Side-chain substitutions in a minibinder against NAD(P)H dehydrogenase subunit J

The target, from a Dehalococcoidia bacterium, has the sequence MTRIVPLDTRTVADRLESALPGSVEAWSPNDIRIRLDRLVEVARFLKTTPGLDFDYLVSVTAVDYYPHFFELVYHLVSMRHHHSLILKVRTPDRERVVVPSLIGVWRSAELQELEIYDLMGLIFAGHPELRRIFLWDEFRGYPLRKDYVEEIIPLPLPAEPAEPLG

The starting binder, of 67 residues, has the sequence DFEKMLFEIAKRITVELLVKYKNPQLVRNMLRNLGKNIKKMGGFKDPKEFIDRLMEIAEEALEKRRQ

Predicted complex (target, then binder):
């Protein structure tokens, strides 16, 4: 075994439902979607349960399902077992965009949650210092959202090197 | 490795912004805070150099995709 192999999602979903009844909303051959309010419990279970041992969060990606909701996609890997899992959660809509932070489970979540907050506008509850790291604090809106419209450039327009283009 | 992770994330975001807005100067201005935050994080000595390199790599990646 030399490559990361996707763990069977039905098997993992069954284990999740056995240990954490009601946590799984849906599953497919490719991924498992879980209840948003069960995310932290599920993450801890996946990280700490023998045979799962998902010790590595490879990526967090936010998908804008305009006009309905956002979906977060977590790519998990066990470095010990060389297996992977894709875990998903959905926001209830595009207005209620609070998601539990996973920084307490995987430290690599810190920077990726900041990215998503800054550019997509999802709020990570429990993140110790949720702030914009790409855009400035006064930037209006979240430019990677599908419905974002670039606002009119403020007057006067500053010289390129020193001032933002608003 | 924190610096490597930050660079990979920033590269991806820069490409996404360039695809959406098709305006390198606008994208550079959008990333204004990144340079300041990287300096505070102890990454590069020169935040402008980091942003310049980031934009160069992202534009090269987009050119390769069009071929």
């Amino acid at each position: 075994m030399t490559r990361i192999v996707p763990l069977d999602t039905r098997t993992v979903a069954d284990r999740l439902e056995s240990a954490l009844p009601g946590s799984v909303e849906a599953w497919s051959p490719n991924d498992i979607r879980i209840r948003l309010d069960r995310l932290v419990e599920v993450a801890r279970f996946l990280k700490t349960t023998p045979g799962l041992d998902f010790d590595y969060l490879v990526s967090v990606t936010a998908v804008d399902y305009y006009p309905h909701f956002f979906e977060l996609v977590y790519h998990l890997v066990s470095m010990r077992h060389h297996h992977s899992l894709i875990l998903k959660v959905r926001t209830p809509d595009r207005e209620r965009v609070v998601v539990p932070s996973l920084i307490g489970v995987w430290r690599s979540a810190e920077l990726q949650e900041l990215e998503i907050y800054d550019l997509m506008g999802l709020i990570f509850a429990g993140h110790p210092e949720l702030r914009r790291i790409f855009l400035w604090d006064e930037f209006r809106g979240y430019p990677l959202r599908k419905d974002y419209v670039e606002e009119i450039i403020p007057l006067p327009l500053p010289a390129e090197p020193a001032e933002p283009l608003g | 490795d924190f610096e490597k992770m930050l660079f990979e994330i920033a590269k991806r975001i820069t490409v996404e912004l360039l695809v959406k807005y098709k305006n390198p100067q606008l994208v550079r201005n959008m990333l204004r805070n990144l340079g300041k935050n990287i300096k505070k994080m102890g990454g590069f000595k020169d935040p402008k150099e980091f942003i310049d390199r980031l934009m160069e790599i992202a534009e090269e990646a987009l050119e390769k995709r069009r071929q």

The site combines a helical surface of the target, bearing Leu111, Glu115 and Leu119, with a long loop that includes Ile133, Phe134, Leu135, Trp136, Pro143 and Leu144. The binder's first helix runs from the helical surface to Pro143 and Leu144, while its second lies along the loop. All structures and effects on binding described here are computed, not measured.

The first mutant combines I13F and R32Q, and its predicted affinity falls far below that of the starting design. No reliable bound arrangement emerges. The binder's Ile13 ordinarily fits against target Glu115, Leu119 and Phe134, whereas Arg32 only grazes the target. Crowding by the phenyl ring is a plausible cause, though the pair cannot establish it.

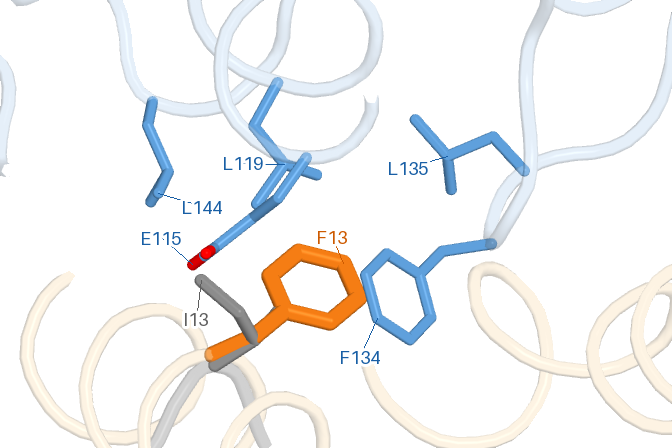
I13F beside target Glu115, Leu119 and Phe134, with the old side chain in gray, the new one in orange and target residues in blue. Each close-up shows one of several predicted models, with close polar atoms joined by dashes; some don't hold up in repeat predictions, and the text doesn't count them.

F2Y leaves predicted binding essentially as it was. Either ring, at the start of the first helix, rests on target Leu111, and the added hydroxyl finds no partner on the target.

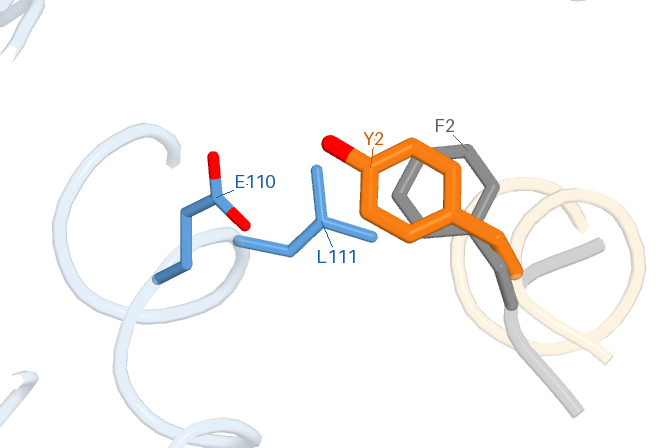
F2Y near target Glu110 and Leu111.

The mutant with N29W and N37Y looks, in the model, neither better nor worse than the starting design. In the second helix, Trp29 turns a marginal contact into packing against target Trp136, Ile153, Leu155, Leu157 and Pro158. Tyr37 still touches target Ile133 but lacks the asparagine's hydrogen bond to its backbone. The effects may cancel, or both may be small.

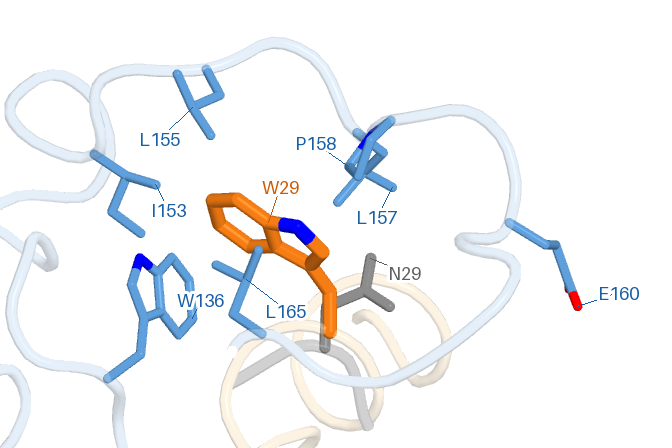
N29W among target Trp136, Ile153, Leu155, Leu157 and Pro158.

With N37T, the binder is predicted to hold the target about as firmly. Threonine preserves both the packing on target Ile133 and the hydrogen bond to its backbone, so a small hydroxyl side chain can apparently stand in for the amide.

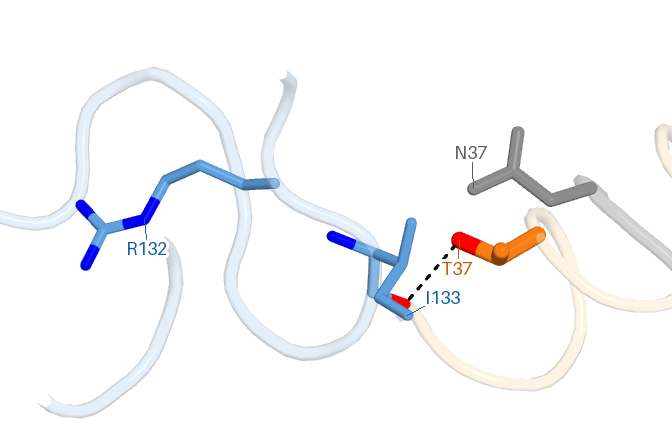
N37T beside target Arg132 and Ile133.

The computed affinity conferred by K20M and L34I trails far behind that of the starting design, and the model cannot place the binder confidently. Methionine cannot reproduce the hydrogen bonds from Lys20, late in the first helix, to the backbone of target Pro143 and Arg145. Isoleucine alters the shape presented to target Phe134. Either could be responsible.

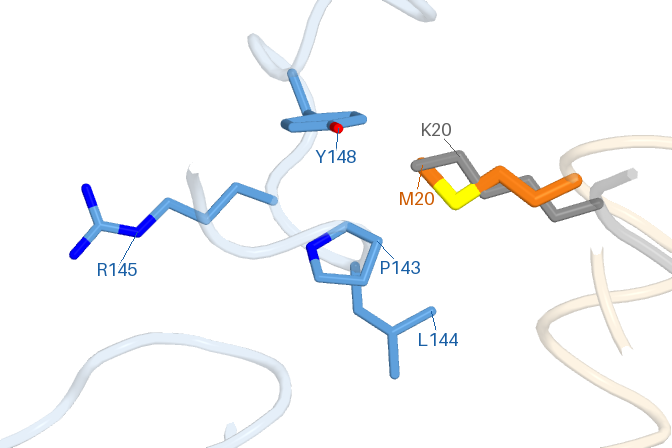
K20M near target Pro143, Leu144 and Arg145.

Together, F2N and R32G leave modelled binding about unchanged. Asn2 only brushes target Leu111, where phenylalanine packed, and position 32 stays peripheral. The binder's Ile9 gains contact with target Phe134. Neither original side chain appears essential.

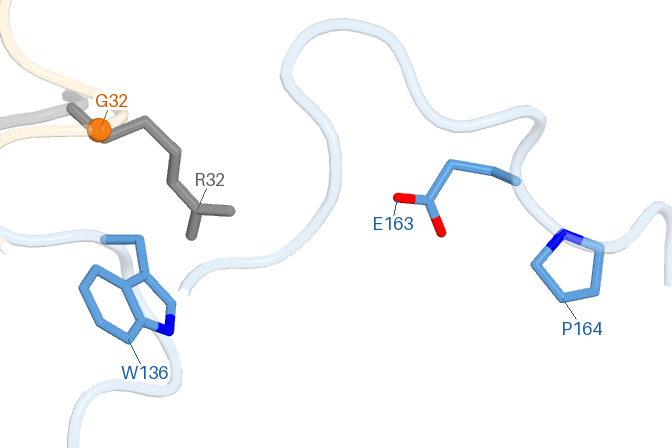
R32G near target Trp136, Glu163 and Pro164.

The mutant carrying A10L and L31G is modelled as an equally good binder. Both positions originally meet target Phe134, from different helices. Leu10 keeps that contact, Gly31 loses it, and the binder's Leu6 and Met30 now reach the ring. Bulk added on one helix may compensate for bulk removed from the other.

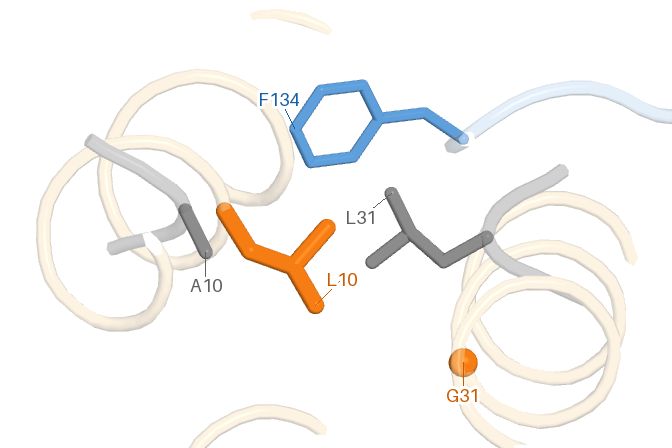
A10L and L31G around target Phe134.

With L6V, the binder is expected to hold the target less firmly. Valine still meets target Leu111, but the binder's Phe2 no longer does. Since Asn2 was tolerated, that loss is an incomplete explanation; valine's shorter reach and lower helix propensity may also matter.

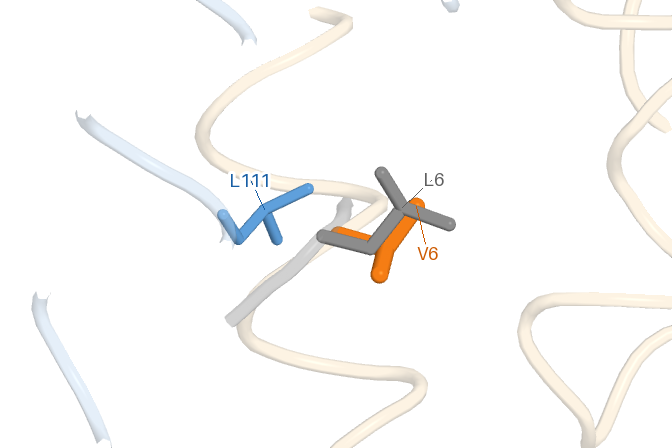
L6V against target Leu111.

The predicted affinity of the L6K and M30K mutant is far below that of the starting design, with no dependable model of the complex. Leu6 had covered target Leu111, and Met30, in the second helix, target Leu135 and Phe139. Burying a charge against either nonpolar patch is probably costly, but their shares cannot be separated.

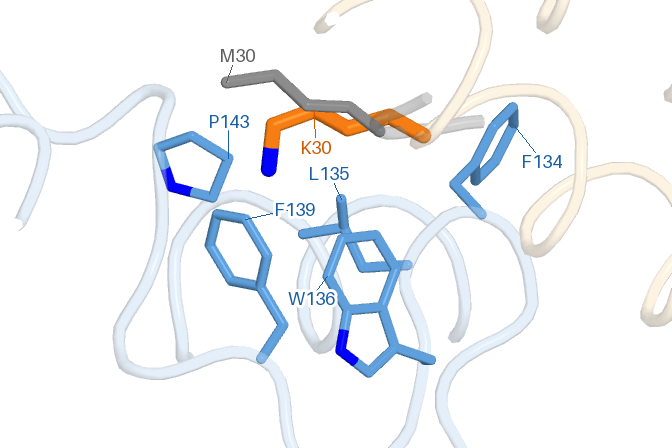
M30K, superimposed on the earlier design's pose, near target Phe134, Leu135 and Phe139.

Combining F2M and L34V does little to computed binding. Met2 takes over the contact with target Leu111. Val34 stays on target Phe134, although the main-chain hydrogen bond from this position to target Ile133 disappears. A smaller nonpolar residue seems adequate here.

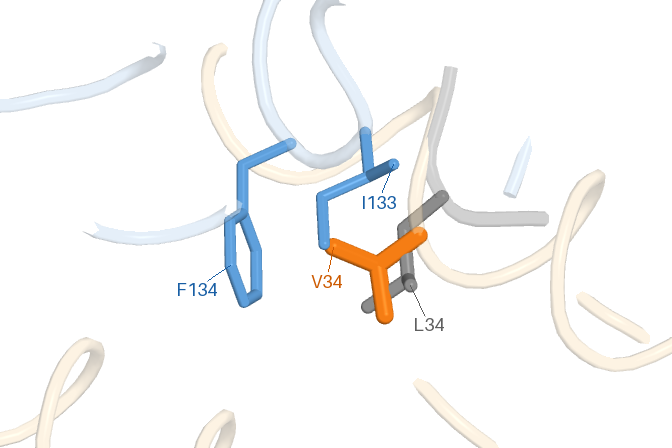
L34V beside target Ile133 and Phe134.

The mutant with E16V and L34T looks like a weaker binder in the prediction. Val16, in the first helix, touches target Leu144 as glutamate did. Thr34 packs on target Phe134 and bonds to its backbone, replacing the bond to Ile133. The contacts show no clear cause, although threonine is more polar than leucine and both new residues are poor helix formers.

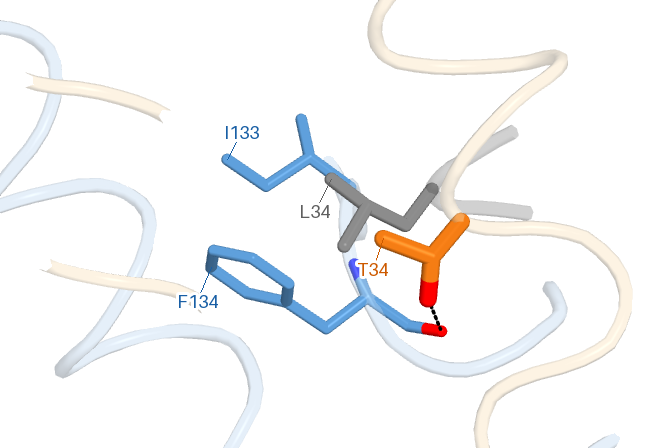
L34T beside target Ile133 and Phe134.

With N37D, the modelled binder holds the target less firmly. Aspartate forms a salt bridge with target Arg131 but gives up both packing and hydrogen bonding with Ile133. Asn37, Thr37 and Tyr37 all stayed against Ile133, which suggests that an ion pair is a poor exchange for that contact. Nothing has yet displaced the starting design.

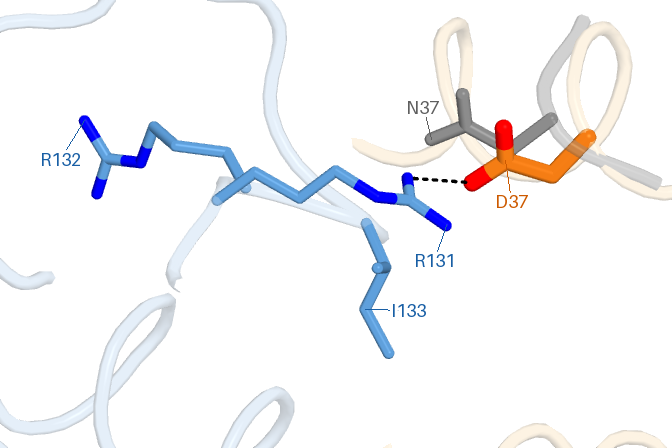
N37D near target Arg131, Arg132 and Ile133.

The predicted affinity conferred by F2Y and I13V exceeds that of the starting design. Tyr2 remains on target Leu111, and Val13 meets Glu115, Leu119 and Phe134 as isoleucine did. Because F2Y alone was neutral, I13V is the likelier source of the gain, perhaps through an easier fit that the contacts do not reveal. Both substitutions are carried forward in the best design so far.

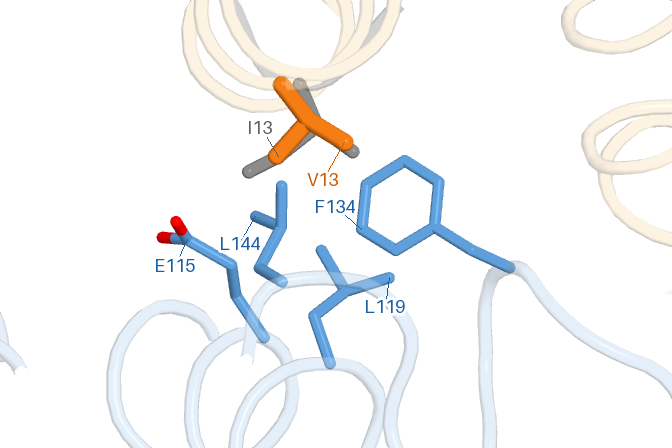
I13V among target Glu115, Leu119 and Phe134.

Adding R12Q and M30H sharply reduces predicted binding, leaving the binder without a convincing position. Glutamine lacks the charge for Arg12's salt bridge to target Glu115, and histidine puts a polar ring where Met30 lay on target Leu135. Either loss might suffice, and neither substitution is kept.

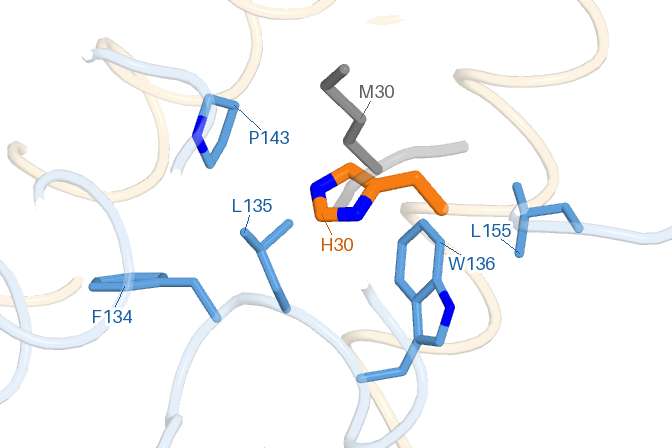
M30H near target Phe134, Leu135 and Trp136.

The Y21L mutant is modelled as a far better binder than the best design so far. In the loop between the binder's helices, Tyr21 packed on target Pro143 and Glu150 and bonded to the Pro143 backbone. Leucine instead lies against Tyr148 and Glu150, and the binder shifts. Its Leu17 now packs on target Pro143, and its Lys20 on Pro143 and Leu144, while giving up a hydrogen bond to Pro143. Removing the bulky ring plausibly lets this end settle more snugly. Y21L is carried forward.

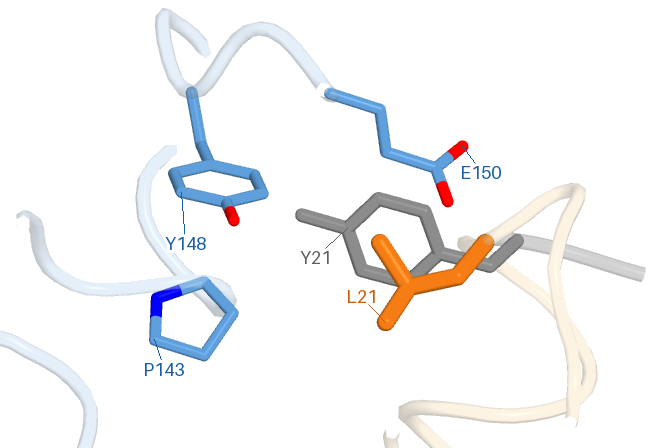
Y21L near target Pro143, Tyr148 and Glu150.

With V13I, which restores the original residue, the binder is predicted to hold just as firmly. Isoleucine keeps target Glu115 and Leu119 and reaches Phe134, which valine no longer touches after the shift. Any advantage of valine thus appears to depend on the surrounding design. Val13 is retained.

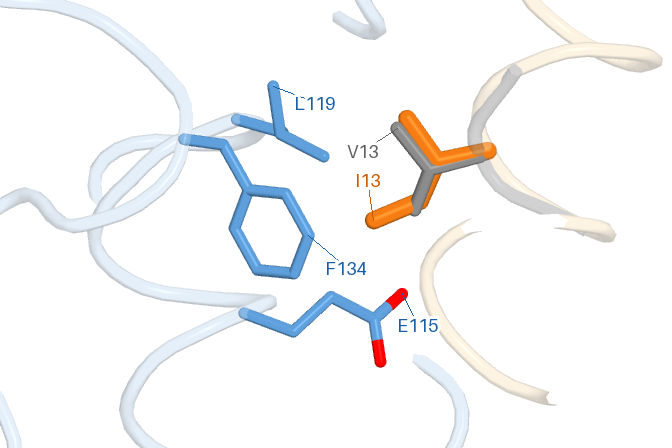
V13I among target Glu115, Leu119 and Phe134.

The computed affinity conferred by R32Q about equals that of the best design so far, so Arg32 stays. Arginine only skims target Glu160, and glutamine makes no lasting contact. Although the background differs, this points to I13F as the main liability in the first mutant.

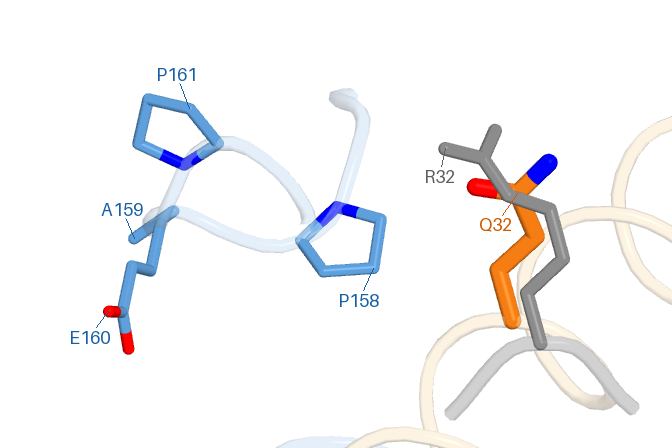
R32Q near target Pro158, Ala159, Glu160 and Pro161.

The best design overall carries F2Y, I13V and Y21L, and is predicted to bind far better than the starting design, with a confidently modelled interface. Its sequence is DYEKMLFEIAKRVTVELLVKLKNPQLVRNMLRNLGKNIKKMGGFKDPKEFIDRLMEIAEEALEKRRQ

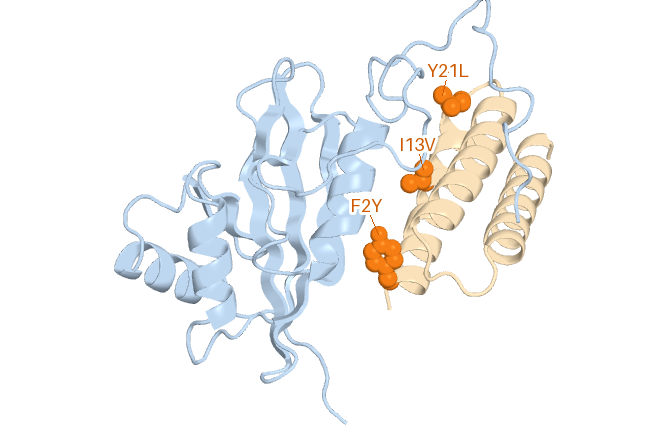
The final complex, with the target in pale blue, the binder in pale orange and the side chains that differ from the start as orange spheres.

Against this target, the predictions favor a nonpolar binder face edged with polar contacts. Binder Met5, Leu6 and Ile9 cover target Leu111; Ile9, Ala10, Met30 and Leu34 surround target Phe134; and Leu17 and Lys20 lie on target Pro143 and Leu144. They favor leucine over valine at position 6, valine or isoleucine at 13 and, most clearly, leucine over tyrosine at 21, beside target Tyr148 and Glu150. At the edges, the binder's Arg12 pairs with target Glu115, while Lys20, Asn33 and Asn37 bond to the target's loop backbone. Position 37 suits a neutral residue such as asparagine or threonine, and positions 2 and 32 are permissive.

The predictions argue against aspartate at 37 and, by inference, an aromatic ring at 13. They also suggest keeping positions 6 and 30 nonpolar, preserving Arg12 and Lys20, and being wary of valine at 16 and isoleucine or threonine at 34, although those warnings rest on paired substitutions.